# Nanobody design against RelE

The target was the addiction module toxin RelE from unclassified Acidobacteriota: MTYNVIVRPEAEREIQEAFDWYEEQSEGLGLDFLRAADACLSVVQRNPSAFQSVHKQVRRALLRRFPYMLFYLVKEDTIIVLACFHVKRSPADWQRRV

The starting nanobody, numbered sequentially along its chain, was: QVQLVESGGGVVQPGRSLRLSCAASGSMFVILEMGWYRQAPGKQRELVASIRYANGNTNYADSVKGRFTISRDNSKNTMYLQMNSLKPEDTAVYYCYALVPNLLELRDGEEYEYWGQGTQVTVSS

The predicted pose of the binder on its target:
């Protein structure tokens, strides 16, 4: 089954902010972050139900190498990415998006 | 894959203002640079303004400096072009563009260029 992916505007902004921050720390590091986020999303697409539900139907997937998580839910044939948070950021900030 | 949607074009009198918007959407992407080109009838497409996302650096064509301002709204992933003191020679189709990293070959520094459909700006004298 092929899942469609929708990334919410809030999550798009968080990914862009993290990318920009890492690029400012070291050239190329933001690209490494983006690759890790994309790889994480690919794992989610292959098995959307493999990751633990953490709030209602929202699931959490950790990125490799970077202290960030993707929060998503699955509706029919669509994966909806709600947030991309640093591991220390409060869950309350994305819980209002559901 | 990234989609760009422009809005805000129209017909205005000389000396008036318009604000163009360009919203980017897609799955997993980031923006390196966004900007505006314009093309008047019978002329080549020319750069109007650009903004580099990492540091906010802007670039403007000499013909629009001091009148046009490019900016972005991080909360909406939207880029704007504020066009003040419009002149008849500003009449053109305005195209939004974005440079986006190629996720498949990030080490090569390759970028994809994405373009909007264009929005008409007409300054009638």
């Amino acid at each position: 089954m092929t899942y469609n992916v929708i990334v919410r505007p809030e999550a798009e902004r968080e990914i862009q902010e993290a990318f920009d921050w890492y690029e400012e720390q070291s050239e190329g590091l933001g690209l490494d972050f983006l690759r890790a986020a994309d790889a994480c999303l690919s794992v989610v697409q292959r098995n959307p139900s493999a990751f633990q539900s953490v709030h209602k139907q929202v699931r959490r997937a950790l990125l490799r190498r970077f202290p960030y998580m993707l929060f998503y839910l699955v509706k029919e044939d669509t994966i909806i990415v709600l947030a991309c948070f640093h591991v220390k950021r409060s869950p309350a900030d994305w819980q209002r998006r559901v | 894959q990234v989609q760009l949607v422009e809005s805000g074009g129209g017909v205005v009198q000389p000396g008036r203002s318009l604000r163009l918007s360009c919203a980017a959407s897609g799955s997993m992407f980031v923006i390196l640079e966004m900007g505006w080109y314009r093309q008047a009838p019978g002329k080549q497409r020319e750069l109007v303004a650009s903004i580099r996302y990492a540091n906010g650096n802007t670039n403007y064509a000499d013909s629009v400096k001091g009148r046009f301002t490019i900016s972005r709204d991080n909360s909406k992933n939207t880029m704007y072009l504020q066009m003040n003191s419009l002149k008849p020679e500003d009449t053109a189709v305005y195209y939004c563009y974005a440079l986006v990293p190629n996720l498949l070959e990030l080490r090569d520094g390759e970028e994809y260029e994405y373009w909007g459909q264009g929005t008409q700006v007409t300054v009638s004298s």

All structures and changes in binding were computed, and none was checked by experiment.

## CDR1 and the target's helices

Trial 1 changed the nanobody's valine 30 to aspartate in CDR1 and leucine 104 to lysine in CDR3. Computed binding went down sharply. Val30 had rested against the target's Ile15, Gln16, Phe19 and Leu34, while Leu104 had no lasting contact. The variant could not be placed reliably, perhaps because a charge suited Val30's largely hydrophobic site poorly.

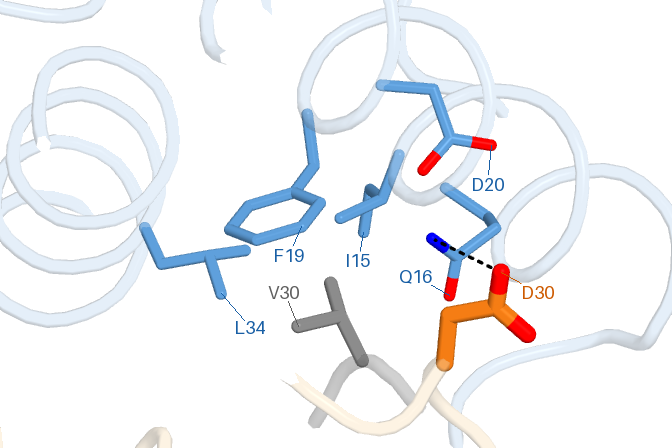
Valine 30 to aspartate near the target's Ile15, Gln16, Phe19 and Leu34, with the old side chain gray, the new one orange and target residues blue. The close-ups each come from a single predicted structure, whose polar contacts are dashed; only those that persist from model to model count as bonds in the text.

Trial 2 combined valine 30 to glutamine and leucine 32 to tyrosine in CDR1 with proline 101 to tyrosine in CDR3. The result was far inferior by the score. Leu32 had leaned on the target's Phe19, and Pro101 had grazed its Leu31 and Leu34. Three larger, more polar side chains may have crowded this patch, but the pose was too uncertain to tell.

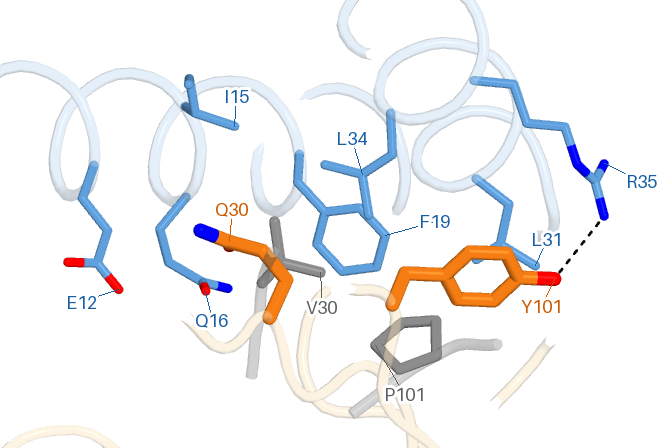
Valine 30 to glutamine and proline 101 to tyrosine, with the target's Ile15, Phe19, Leu31 and Leu34.

Trial 3 changed methionine 28 to arginine in CDR1 and asparagine 102 to isoleucine in CDR3. Computed binding went up greatly, and this became the running best. Met28 had nestled among the target's Ile15, Leu34, Ala37, Asp38 and Leu41. In a shifted pose, Arg28 lay along the target's strand at Val5 and Val7 and made a backbone hydrogen bond to its Glu12. Arginine's long stem can cover hydrophobic surface while its charge stays exposed. Position 102 made no stable contact either way.

The nanobody's Arg52 also gained a salt bridge to the target's Glu23, and its Ala54 met Asp20 and Glu23, while its Ser27 left Val5 and its Val30 left Ile15. The gain may reflect this whole rearrangement.

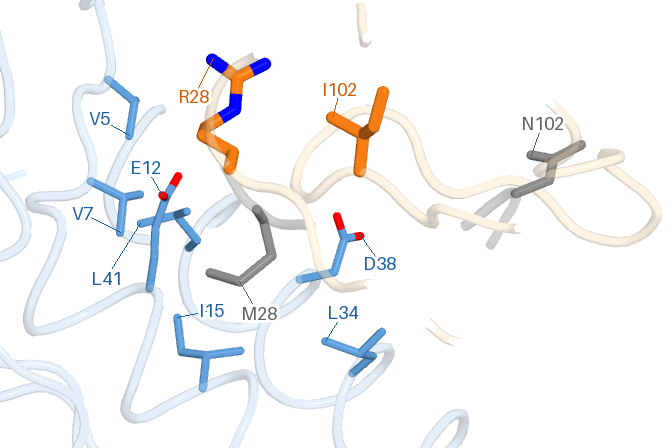
Methionine 28 to arginine and asparagine 102 to isoleucine, with the target's Val5, Val7, Glu12 and Leu34.

In trial 4, leucine 32 to tyrosine in CDR1 came with aspartate 108 to valine in CDR3. Computed binding went down steeply. Leu32 had touched the target's Phe19 and Asp108 had brushed its Arg35, but the variant had no dependable pose. Both designs with Tyr32 fared badly, hinting at limited room beside Phe19.

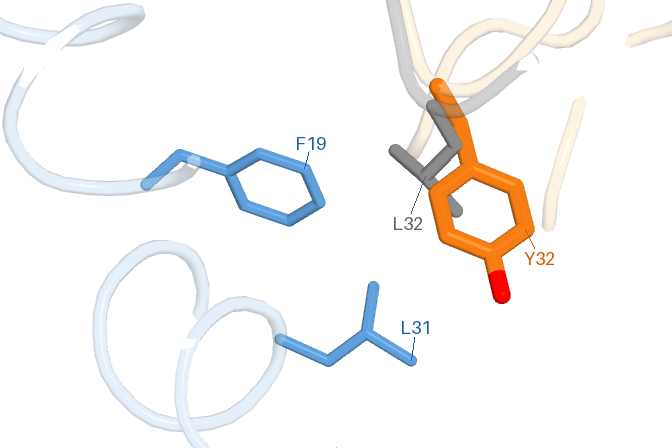
Leucine 32 to tyrosine beside the target's Phe19 and Leu31.

## CDR2 and its neighboring loops

Trial 5 changed tyrosine 53 to tryptophan in CDR2 and glutamate 111 to proline in CDR3. The score was essentially unchanged, and the running best was kept. Either aromatic ring only skimmed the target's Gln16 and Asp20, and position 111 stayed clear of the interface.

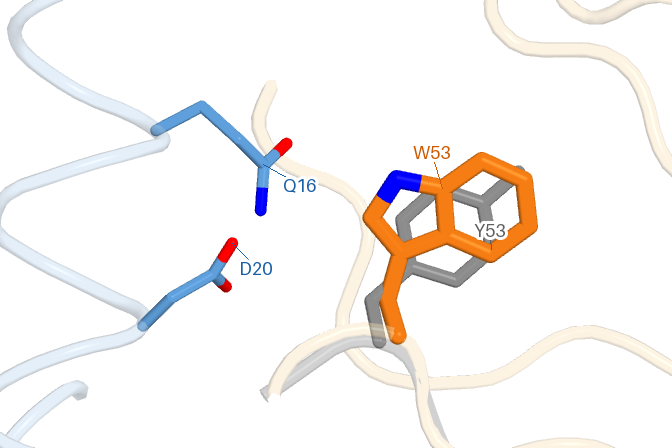
Tyrosine 53 to tryptophan near the target's Gln16 and Asp20.

Trial 6 introduced arginine 28 to tyrosine and isoleucine 31 to leucine in CDR1, plus alanine 54 to proline and asparagine 55 to lysine in CDR2. By the score, this design was far inferior. Besides Arg28's contacts, the edits disturbed Ile31, whose backbone had bonded to the target's Gln16, Ala54 against its Asp20 and Glu23, and Asn55 at the fringe of its Glu24. Proline restricts a loop's shape, but without a trustworthy pose no single cause emerged.

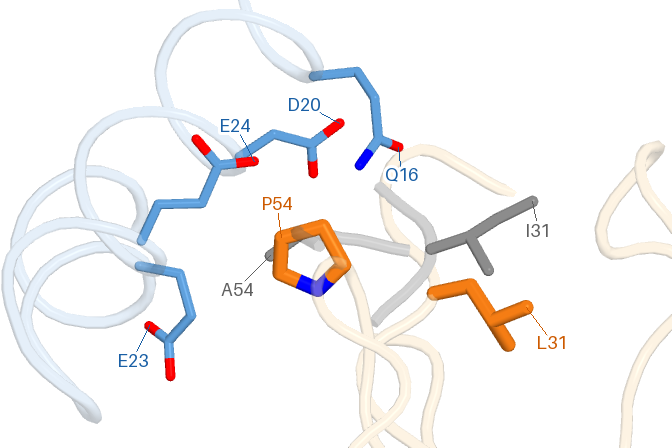
Alanine 54 to proline and isoleucine 31 to leucine, with the target's Gln16, Asp20, Glu23 and Glu24.

Trial 7 made the edits valine 30 to isoleucine in CDR1, tyrosine 53 to aspartate in CDR2, and leucine 106 to tyrosine and tyrosine 112 to glutamate in CDR3. Computed binding went far down, and no convincing complex formed. Val30 had sat against the target's Gln16, Phe19 and Leu34, and Leu106 against its Leu34, Arg35 and Asp38. Tyr53 and Tyr112 had been peripheral. Larger side chains may have fitted poorly, or the target's Asp20 may have repelled Asp53.

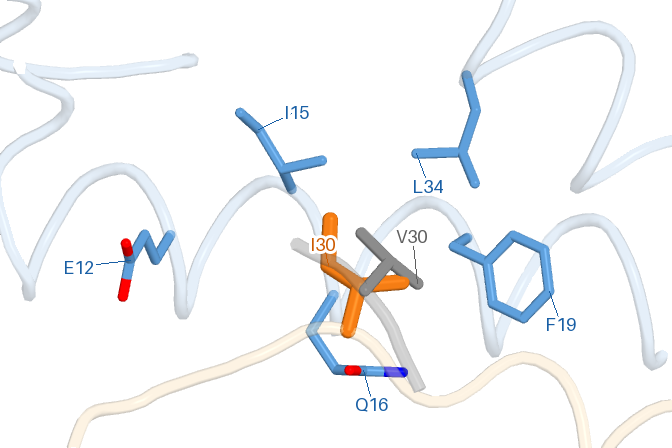
Valine 30 to isoleucine among the target's Ile15, Gln16, Phe19 and Leu34.

## CDR3 and the helix around Asp38

Trial 8 changed leucine 104 to valine and glutamate 105 to lysine, both in CDR3. This pair proved far inferior by the score. In the running best, Leu104 reached the target's Val5, Leu41 and Ser42 and made a backbone hydrogen bond to its Asp38, which Glu105 only grazed. The variant's placement was uncertain; valine may have been too short to span that surface.

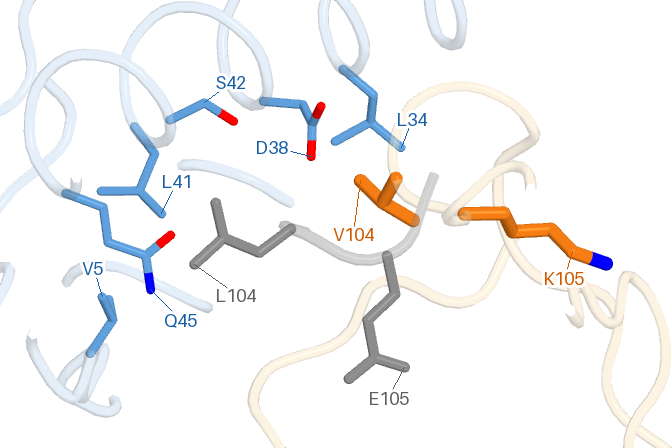
Leucine 104 to valine and glutamate 105 to lysine, laid onto the earlier pose near the target's Val5, Asp38, Leu41 and Ser42.

Trial 9 brought together valine 30 to methionine in CDR1, alanine 54 to lysine in CDR2 and leucine 103 to methionine in CDR3. Computed binding went down heavily, with no reliable pose. Leu103 had lain against the target's Ala37 and Asp38, and the other two sites also bore on its helices. Lysine might seem suited to the target's Asp20 and Glu23, but longer, flexible side chains may have spoiled a close fit.

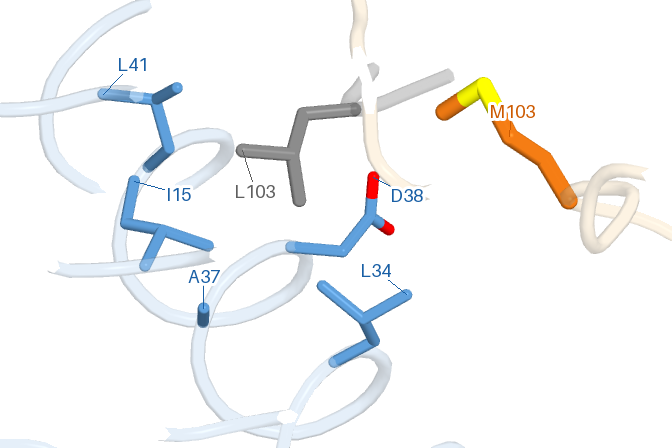
Leucine 103 to methionine, laid onto the earlier pose near the target's Leu34, Ala37, Asp38 and Leu41.

## The surface around the target's Phe19

Trial 10 changed glutamate 33 to glycine in CDR1, tyrosine 53 to tryptophan in CDR2 and proline 101 to leucine in CDR3. The design was superior by the score and became the running best. Pro101 had met the target's Leu34; Leu101 reached its Phe19 too, plausibly burying more hydrophobic surface. Trp53 settled against the target's Gln16 as Val30 withdrew from it, although tryptophan had brought no gain in trial 5. Position 33 had no persistent contact. The nanobody's Ser27 gained a hydrogen bond to the target's Val7 backbone, and its Phe29 a backbone bond to Glu12.

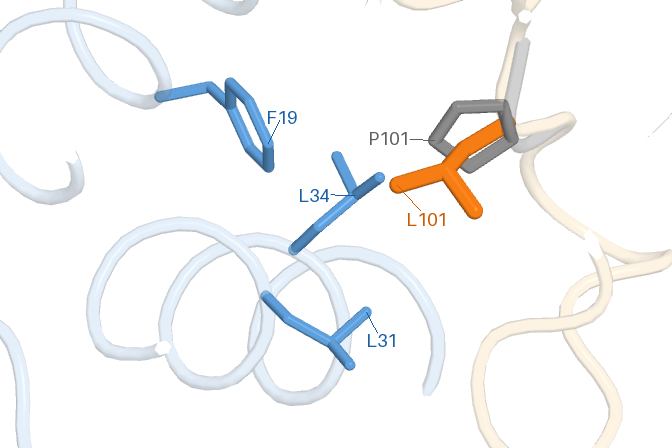
Proline 101 to leucine beside the target's Phe19, Leu31 and Leu34.

Trial 11 paired arginine 28 to lysine in CDR1 with leucine 101 to proline, glutamate 105 to asparagine and glutamate 113 to alanine in CDR3. Computed binding went down a long way. Lys28 kept contact with the target's Val7 and Glu12 but lost Val5, including a hydrogen bond Arg28 had by then formed to its backbone. Positive charge alone apparently did not replace arginine's geometry. Pro101 gave up the target's Phe19, while positions 105 and 113 remained marginal. The new contacts of Ser27, Phe29 and Trp53 vanished, though Val30 regained the target's Gln16.

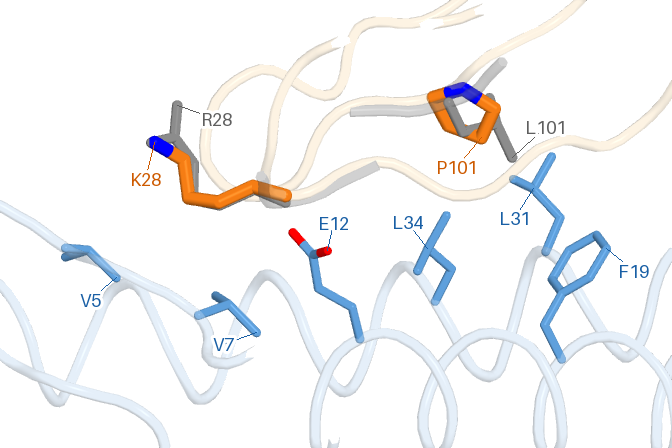
Arginine 28 to lysine and leucine 101 to proline, with the target's Val5, Val7, Phe19 and Leu34.

Trial 12 changed leucine 32 to threonine in CDR1, tryptophan 53 to phenylalanine in CDR2, and aspartate 108 to asparagine and glutamate 111 to proline in CDR3. Computed binding went up, making this the running best. The smaller Thr32 still touched the target's Phe19. Phe53 only skimmed its Gln16 and Asp20, and Val30 returned to Gln16. Asn108 made a backbone hydrogen bond to the target's Arg35, which Asp108 had merely brushed, while position 111 remained out of contact. The nanobody's framework Arg72 also formed a salt bridge with the target's Asp20. These added polar links may explain the gain.

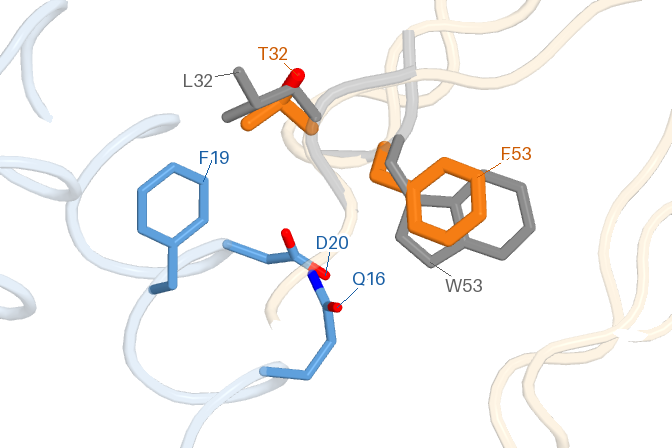
Tryptophan 53 to phenylalanine and leucine 32 to threonine, with the target's Gln16, Phe19 and Asp20.

## The target's strand and the CDR3 leucines

Trial 13 combined arginine 28 to threonine and phenylalanine 29 to leucine in CDR1 with leucine 103 to isoleucine in CDR3. It was inferior by the score. Of Arg28's target partners, the short Thr28 kept only Val7. Leu29 made a backbone bond to the target's Glu12 in place of Phe29's packing. Leu103 had covered the target's Leu34, Ala37, Asp38 and Leu41, whereas Ile103, branching nearer the backbone, met Ile15 and Leu34. Ser27 lost its bond to the target's strand and Leu104 left its Ser42, suggesting a looser grip in both loops.

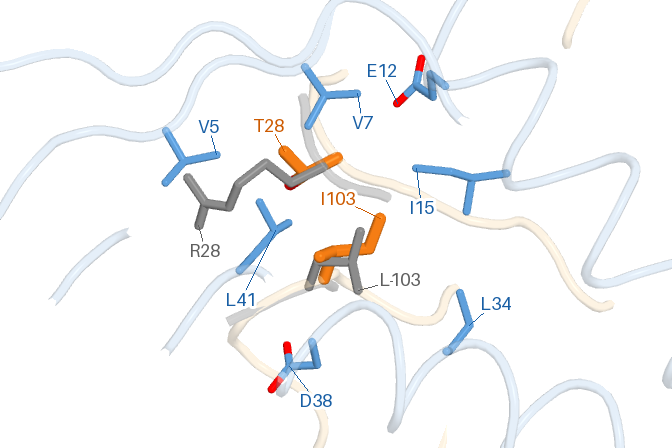
Leucine 103 to isoleucine and arginine 28 to threonine, with the target's Val5, Val7, Ile15 and Leu34.

Trial 14 changed phenylalanine 53 to tyrosine in CDR2 and leucine 106 to asparagine in CDR3. Computed binding went down. Position 53 stayed peripheral, but Asn106 lost the target's Leu34 and only grazed its Arg35 and Asp38. Val30 also parted from the target's Gln16 and Leu34, and Leu103 from its Ala37. A polar amide was probably a poor cover for the surface leucine had shielded.

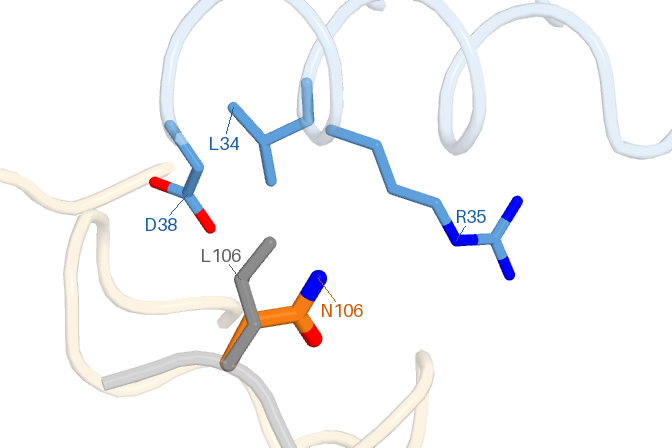
Leucine 106 to asparagine near the target's Leu34, Arg35 and Asp38.

Trial 15 changed leucine 104 to isoleucine and leucine 106 to valine in CDR3. The score marked it as far inferior. Ile104 held the target's Leu41 and the backbone bond to Asp38 but lost Val5 and Ser42, and Val106 only brushed Asp38. Arg28 lost its bond to the target's Val5, and Leu103 left its Ala37 and Asp38. Both replacements were hydrophobic, so leucine's shape and reach seemed to matter.

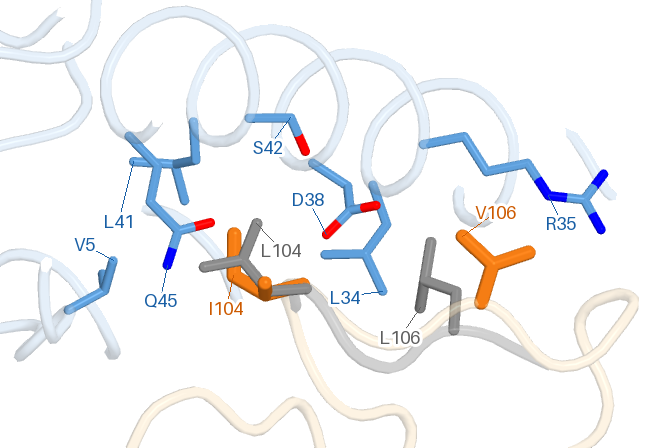
Leucine 104 to isoleucine and leucine 106 to valine, with the target's Val5, Leu34, Asp38 and Leu41.

Trial 16 changed arginine 28 to proline in CDR1 and leucine 103 to phenylalanine in CDR3. Down went computed binding. Pro28, lacking both a long side chain and a backbone hydrogen donor, kept only the target's Val7, and Ser27's bond to that residue disappeared. Phe103 traded the target's Leu41 for Ile15 while keeping its other partners, so the weakened strand contact was the likelier cause.

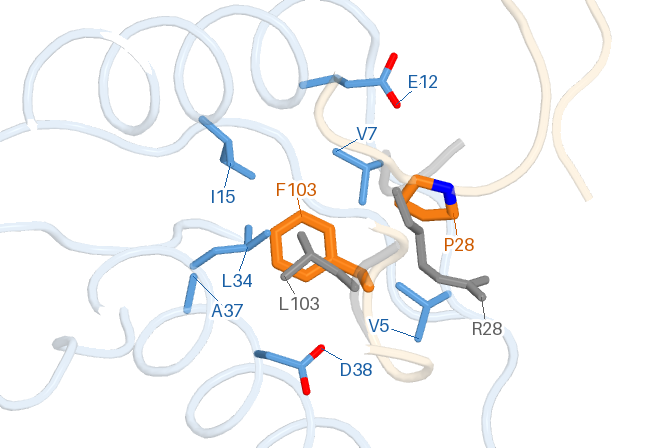
Arginine 28 to proline and leucine 103 to phenylalanine, with the target's Val5, Val7, Ile15 and Leu34.

## What RelE asks of a binder

The best design came from trial 12 and carried the edits of trials 3 and 10, with phenylalanine finally at position 53. It was far superior to the start by the score and had a confidently predicted interface: QVQLVESGGGVVQPGRSLRLSCAASGSRFVITGMGWYRQAPGKQRELVASIRFANGNTNYADSVKGRFTISRDNSKNTMYLQMNSLKPEDTAVYYCYALVLILLELRNGEPYEYWGQGTQVTVSS

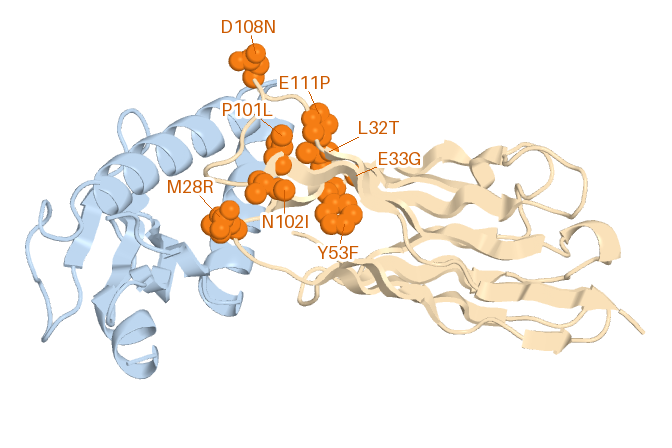
The final complex, with the target pale blue, the nanobody pale orange and side chains differing from the start as orange spheres.

The predictions favored compact hydrophobic groups over the target's Phe19 and Leu34, supplied by the nanobody's Val30 and Leu101, with the small Thr32 alongside. They favored leucines at 103, 104 and 106 along the target's helix from Leu34 to Ser42. At the target's strand, they preferred the long, hydrogen-bonding Arg28, supported by Ser27. The nanobody's Arg52 and Arg72 paired with the target's Glu23 and Asp20, and backbone bonds tied its positions 28, 31, 104 and 108 to the helices. Position 53 accepted several aromatic rings.

The predictions disfavored designs that replaced Val30, Arg28 or those three leucines, even conservatively, or that put tyrosine at 32 or a larger residue at 54. Every trial combined edits, so these preferences for individual positions remain inferences.